Nanobody designs against an ArsR family transcriptional regulator

Target, a bacterial ArsR family transcriptional regulator: MYTGTTSKPVNTEKMQRAIFVLETLSDANSKQVLETIKGHRSTTFFELMIYTGINSEELEVLLDKLCDTGAIIQEEVGWHSRFSVDEKRLSALAACAKALARGARF

Starting nanobody, numbered sequentially like the target: QVQLQESGGGLVQAGGSLRLSCAASGSVRRINAAGWYRQAPGKEREFVAGIASDGVTNYADSVKGRFTISRDNAKNTVYLQMNSLKPEDTAVYYCAVEALLEDAPTDDDDDYPLYWGQGTQVTVSS

Here is the predicted structure of the unmutated complex.
Amino acid sequence: MYTGTTSKPVNTEKMQRAIFVLETLSDANSKQVLETIKGHRSTTFFELMIYTGINSEELEVLLDKLCDTGAIIQEEVGWHSRFSVDEKRLSALAACAKALARGARF
Amino acid sequence: QVQLQESGGGLVQAGGSLRLSCAASGSVRRINAAGWYRQAPGKEREFVAGIASDGVTNYADSVKGRFTISRDNAKNTVYLQMNSLKPEDTAVYYCAVEALLEDAPTDDDDDYPLYWGQGTQVTVSS
């Protein structure tokens, strides 16, 4: 941390995060995955492959991105994962991304 | 432990039909979701058909209208009915099954490990 009077890195990070969230949530396959998880309350990786038809390699990338945004929660059950939507966090992320995309000052 | 036994493969002329079966046995109380994949020589394994726990099905575009996935929960068996077969359907077909273990609680515990079969060859001649 600097002297506490600079905000350069924080402003850049907020912009980069907003772009990441917007890009992830606007991607067609990511939206399909997110809607699928939401519609089923909770799904496994394999169920997502069945519902979406997305291959495993691409689906892993999409789920990692969606988890990184905070839109979905990954829980480890035994040796596999289940996924669910954090609707409150998703709404907050969408609001934050909109504010940053409009060029709000940091 | 869960064991998957695939059967029903073989050689068939183009336009013909085959029915693949995948029986899950061992420590299985029931299956959750199941599907079929295939792999032709030199190609990546690809999704063919799936059936989720709620009965929703999905199919690869290349097989829609020709293939039908189904299951018999009493027998812990998943089926793939393949009609109007084409030479491009030639591949090793693998079943994949999420199974509820016998020792799992009966409430909404979703501990369904995924198991894969060893594969069964389907060859479609012209």

Nothing here is measured in a lab: structures and outcomes alike are computed predictions.

Candidate 1. The edit is P to V at position 105, in the binder's CDR3, where the proline makes no steady contact with the target. Predicted affinity stands about level with that of the starting design, which remains the working design. V105 finds no steady partner either, which probably explains the indifference. Elsewhere, binder E44 comes near the like-charged target E57.

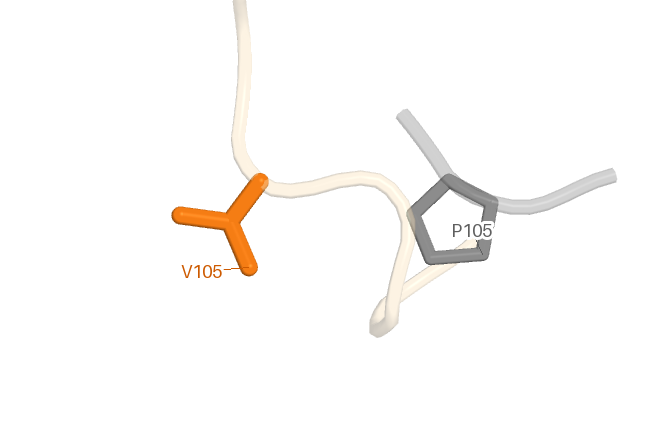
P to V at position 105, with the old binder laid onto the new pose and no target residue near enough to draw; close-ups show the old side chain gray, the new one orange and target residues blue. Only one of the repeated predictions is pictured each time, with dashes for its possible hydrogen bonds; the text counts only contacts that most of the models share.

Candidate 2. The edit is G to E at position 50, in CDR2, where the glycine just grazes target I50. The variant's modelled grip loosens sharply, and the edit is dropped. No reliable pose emerges, so there are no new contacts to read. Glycine likely leaves room for the target's isoleucine, whereas glutamate would push bulk and charge against that greasy side chain.

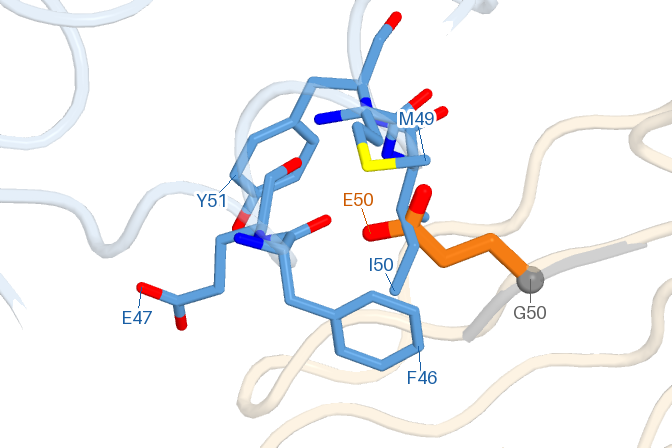
G to E at position 50, laid onto the earlier pose, with target F46, E47, M49, I50 and Y51.

Candidate 3. The edit is N to F at position 58, in CDR2. The asparagine hydrogen-bonds to the backbone of target I50 and Y51, near the end of a helix. Carrying F58, the nanobody is predicted to be a far weaker binder than the working design, which stays. The complex cannot be placed with confidence. A phenylalanine side chain cannot make those hydrogen bonds, and their loss is the likely cause.

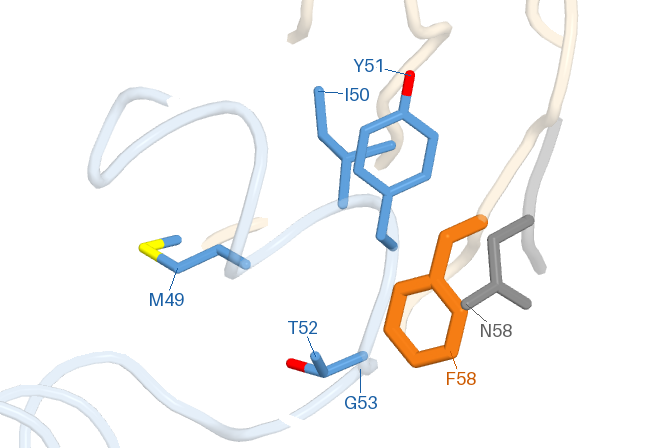
N to F at position 58, beside target M49 through G53.

Candidate 4. The edits are A to L at position 34, in CDR1, and N to M at position 58. A34 lightly touches target F46 and I50, while N58 bonds to the target backbone. This variant is expected to bind more weakly than the working design and is set aside. Its pose is uncertain. Methionine, like phenylalanine, lacks the amide that makes those bonds, and leucine may crowd the interface, but the two effects cannot be separated.

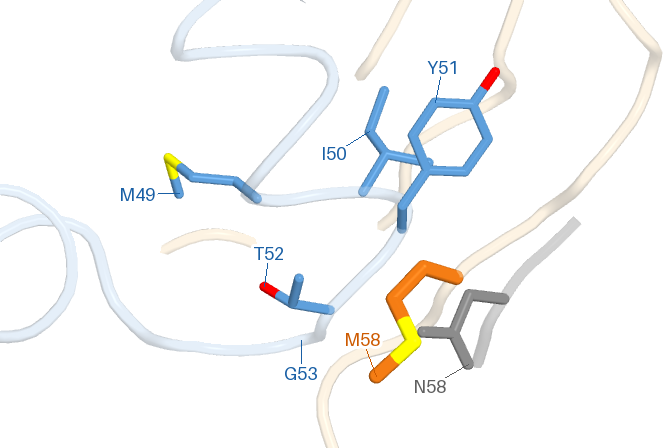
N to M at position 58, beside target M49 through G53.

Candidate 5. The edit is A to D at position 33, in CDR1, where the alanine rests against target F46 and E47. Computed affinity falls below that of the working design, so the alanine stays. No dependable pose is found. Aspartate would put a negative charge beside an aromatic ring and another carboxylate, a plausible mismatch with both neighbours.

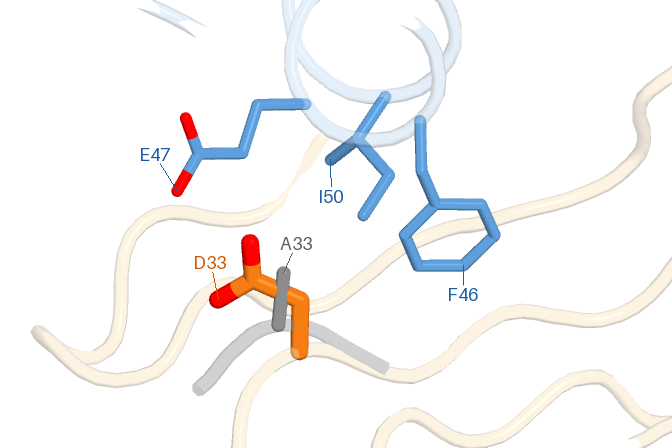
A to D at position 33, with target F46, E47 and I50.

Candidate 6. The edits are D to I at position 54, in CDR2, and D to L at position 111, in CDR3. D54 hydrogen-bonds to target Y51, and D111 lies against target V77 and hydrogen-bonds to target H80. The predicted grip loosens, and neither edit is kept. I54 only brushes target H40 and Y51, while L111 packs against V77 and H80. Binder D110 gains a backbone hydrogen bond to target R82. The new contacts apparently fail to repay the two lost hydrogen bonds, though either edit could be responsible.

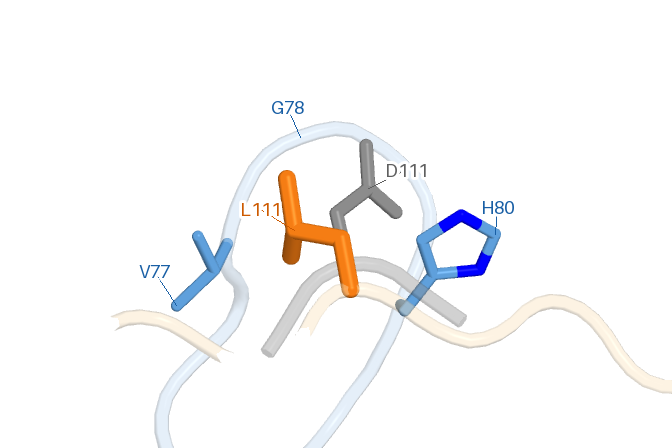
D to L at position 111, with target V77, G78 and H80.

Candidate 7. The edit is P to Y at position 113, in CDR3, where the proline sits against W79 in a target loop. With Y113, the nanobody is predicted to bind much as the working design does, and the proline is retained. Tyrosine also packs against W79, while binder Y37 loses its contact with target M49. One ring seems to stand in for the other without adding anything.

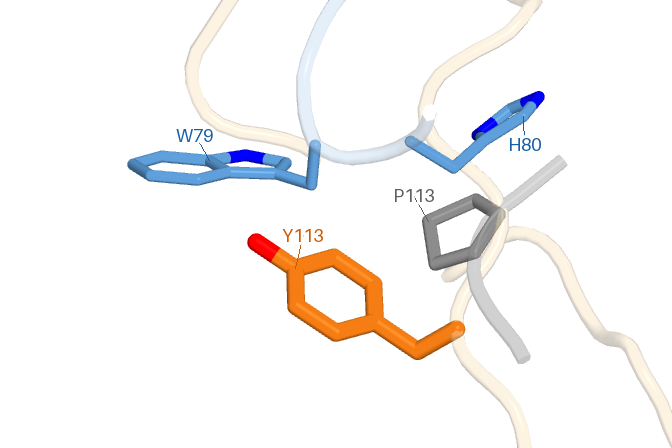
P to Y at position 113, with target W79 and H80.

Candidate 8. The edits are A to V at position 33, N to Y at position 58 and E to T at position 98. A33 touches target F46 and E47, and N58 holds the target backbone. E98, in CDR3, hydrogen-bonds to target T44 and lies against T44 and F46, close to the like-charged E47. This variant is computed to bind far more weakly, leaving the working design unchanged. It has no trustworthy pose. An aromatic at position 58 could suffice to explain this, as candidate 3 suggests, so little is learned about the other edits.

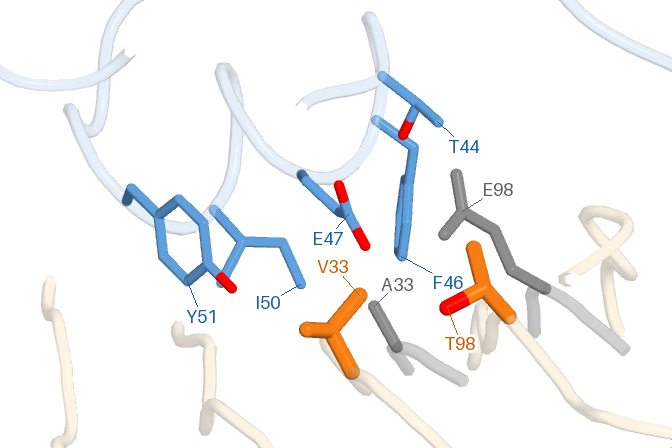
A to V at position 33 and E to T at position 98, with target T44, F46, E47, I50 and Y51.

Candidate 9. The edits are A to S at position 33 and A to D at position 52. A33 contacts target F46 and E47, and A52, in CDR2, leans on target Y51. Predicted affinity rises above that of the working design, and both edits carry forward. S33 keeps the F46 contact, while D52 both packs against Y51 and hydrogen-bonds to it. Binder D54 and V56 let go of Y51, and binder S53 loses its bond to target E47. Binder D110 gains a backbone bond to target H80, and binder E44 nears target E57. Aspartate may suit the tyrosine by supplying packing and a polar partner together, but neither edit is tested alone.

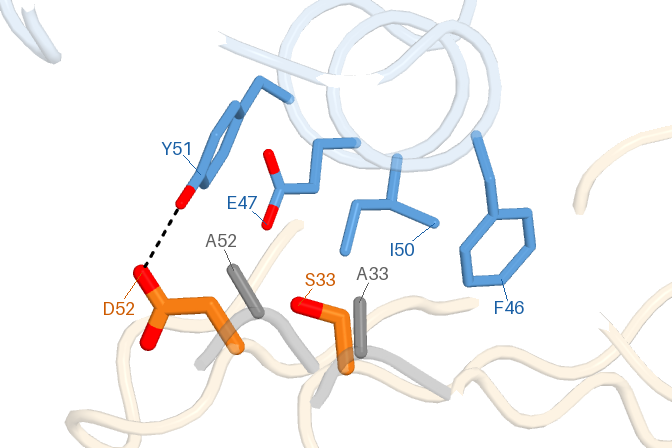
A to S at position 33 and A to D at position 52, with target F46, E47, I50 and Y51.

Candidate 10. The edits are D to T at position 54, A to P at position 99 and P to V at position 105. None of the old residues has a steady target contact in the working design. The modelled grip tightens, and this becomes the working design. T54 remains free, P99 grazes target H80, and V105 grazes target W79. Binder E98, L101 and P113 now pack against H80, while binder D110 leaves target H80 and R82, and the like-charge pairing of binder E44 with target E57 disappears. CDR3 appears to resettle, perhaps stiffened by P99. No single edit can take the credit, and V105 alone made little difference on the starting design.

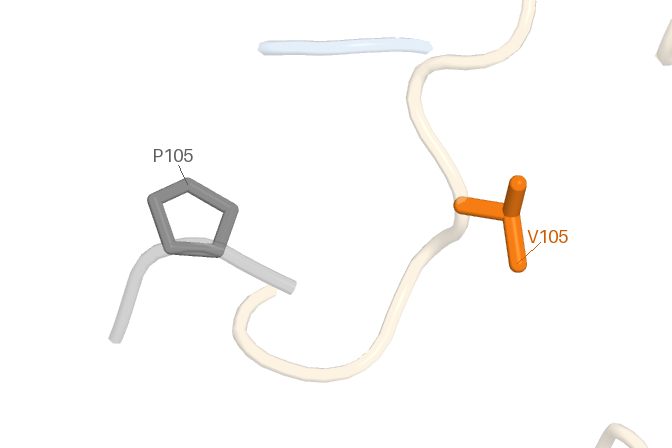
P to V at position 105, with the old binder laid onto the new pose and no target residue near enough to draw.

Candidate 11. The edits are G to F at position 50 and Y to H at position 112. G50 lightly touches target I50, and Y112, in CDR3, rests on target H80. Carrying both, the nanobody is expected to be a much weaker binder, and the pair is discarded. The pose is unresolved. A ring at position 50 probably crowds target I50, in keeping with candidate 2, which leaves the effect of H112 unknown.

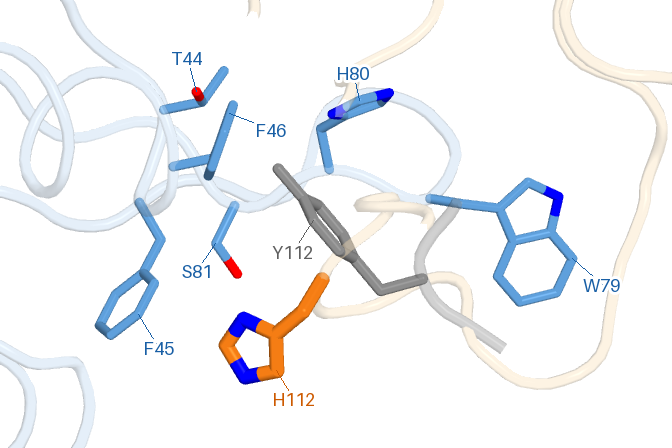
Y to H at position 112, laid onto the earlier pose, with target T44, F46, W79 and H80 among the neighbours.

Candidate 12. The edits are I to F at position 51, in CDR2, and D to N at position 107, in CDR3. Binder I51 makes only glancing contact with target I50, and D107 has no steady partner. This variant is predicted to bind far more weakly than the working design and is not kept. F51 still just reaches target I50, N107 brushes target W79, and binder A104 gains packing on W79. These contacts do not explain so large a loss.

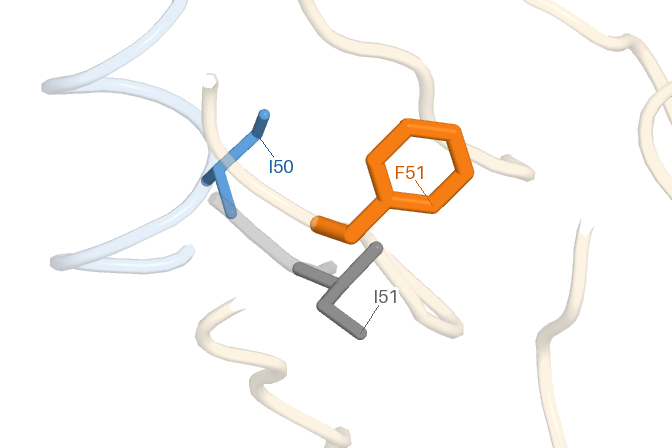
I to F at position 51, with target I50.

Candidate 13. The edit is L to P at position 114, in CDR3, where the leucine lies against target F46. Computed affinity stands above that of the working design, and the edit carries forward. P114 keeps the F46 contact. Binder E98 and P99 gain packing on target W79, and binder L101 on target T44, while E98 and P113 leave target H80. Proline restricts the backbone and may hold CDR3 in a shape that better surrounds the broad tryptophan ring.

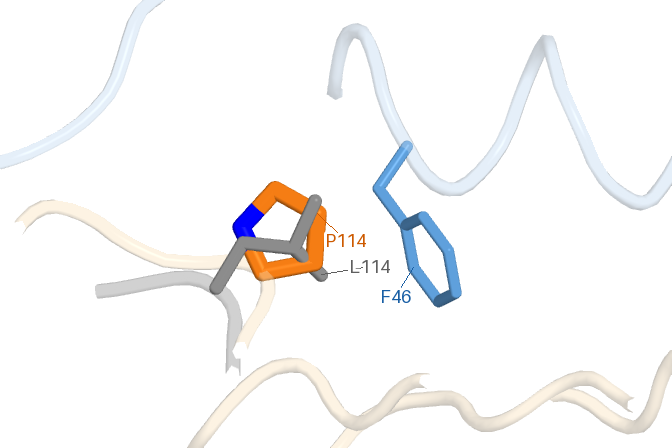
L to P at position 114, with target F46.

Candidate 14. The edit is P to W at position 113, where the proline packs against target W79. The predicted grip loosens, so P113 stays. W113 lies against target H80 instead. Binder T106 reaches W79, but E98 and P99 lose it, and binder L101 loses target T44. The packing gained in candidate 13 is thus undone. Since tyrosine was tolerated here on the starting design, the cause may be tryptophan's greater bulk or the loop's altered arrangement.

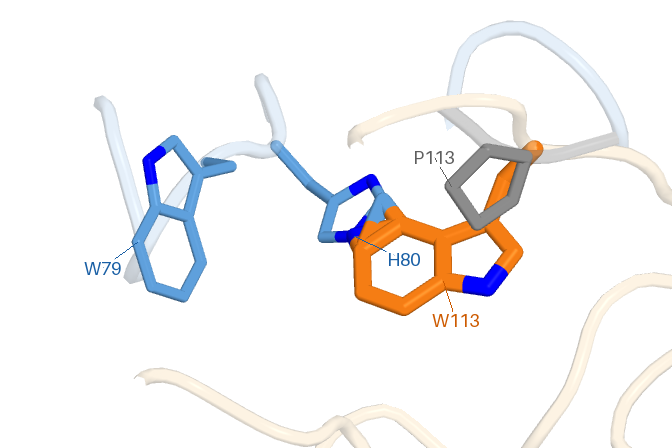
P to W at position 113, with target W79 and H80.

Candidate 15. The edits are G to S at position 50 and P to S at position 99. G50 skims target I50, and P99 sits against target W79. With both serines, the nanobody is predicted to be a far weaker binder, and the working design stands. No convincing pose is obtained. Even a small side chain may be too much at position 50, but losing the proline's packing and rigidity could also account for the result.

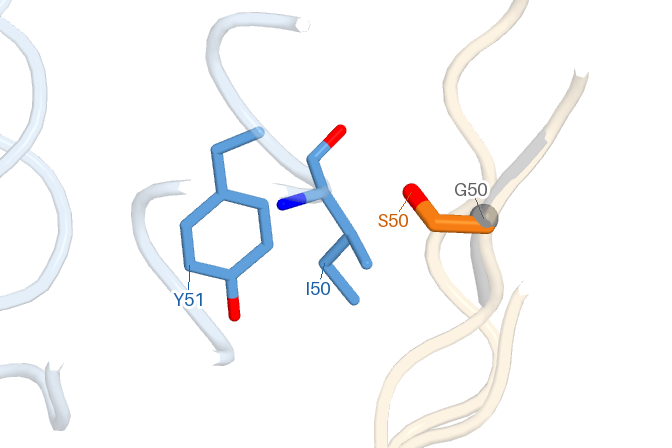
G to S at position 50, laid onto the earlier pose, with target I50 and Y51.

Candidate 16. The edits are S to E at position 33, G to I at position 50 and N to R at position 58. S33 touches target F46, G50 grazes target I50, and N58 bonds to the backbone of target I50 and Y51. This variant is expected to bind much more weakly and is dropped. Its placement is unreliable. Each edit echoes an earlier loss: an acid near target E47, bulk against target I50, and removal of the asparagine. Their shares cannot be told apart.

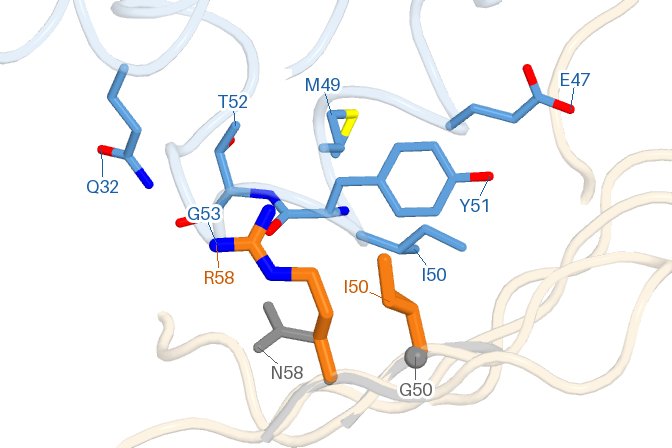
N to R at position 58 and G to I at position 50, laid onto the earlier pose, with target E47, M49, I50, Y51 and G53 among the neighbours.

The best design overall is candidate 13, which has a confidently modelled interface and is predicted to bind far better than the start. It carries A to S at position 33, A to D at position 52, D to T at position 54, A to P at position 99, P to V at position 105 and L to P at position 114.

Final sequence: QVQLQESGGGLVQAGGSLRLSCAASGSVRRINSAGWYRQAPGKEREFVAGIDSTGVTNYADSVKGRFTISRDNAKNTVYLQMNSLKPEDTAVYYCAVEPLLEDAVTDDDDDYPPYWGQGTQVTVSS

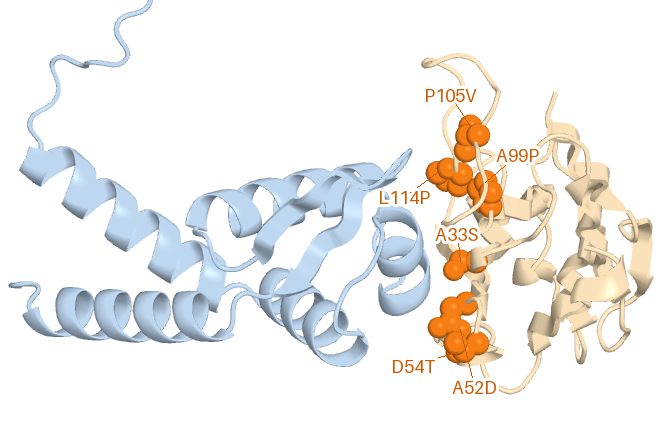
The whole final complex, with the target pale blue, the binder pale orange and the side chains that differ from the start as orange spheres.

The predictions favor a binder that holds two patches of this target. On the helical patch, target F46 is covered by the compact binder residues S33, A96 and P114, along with E98, which also hydrogen-bonds to target T44. Framework aromatics Y37 and F47 cover target M49 and I50, respectively. Short polar side chains supply the hydrogen bonds: binder N32 to target E47, D52 to target Y51, and N58 to the backbone of target I50 and Y51. On the second patch, target W79 is surrounded by binder E98, P99, L101, V105 and P113, with backbone hydrogen bonds from L101 and D103. Prolines and moderate-sized nonpolar side chains appear to suit this part of CDR3.

The predictions also favor keeping binder G50 and N58, since every candidate that replaces either loses its reliable pose, although only one substitution at each is tested alone. They weigh against an acid at binder position 33, tryptophan at position 113 and, less separably, trading both D54 and D111 for greasy residues or pairing F51 with N107.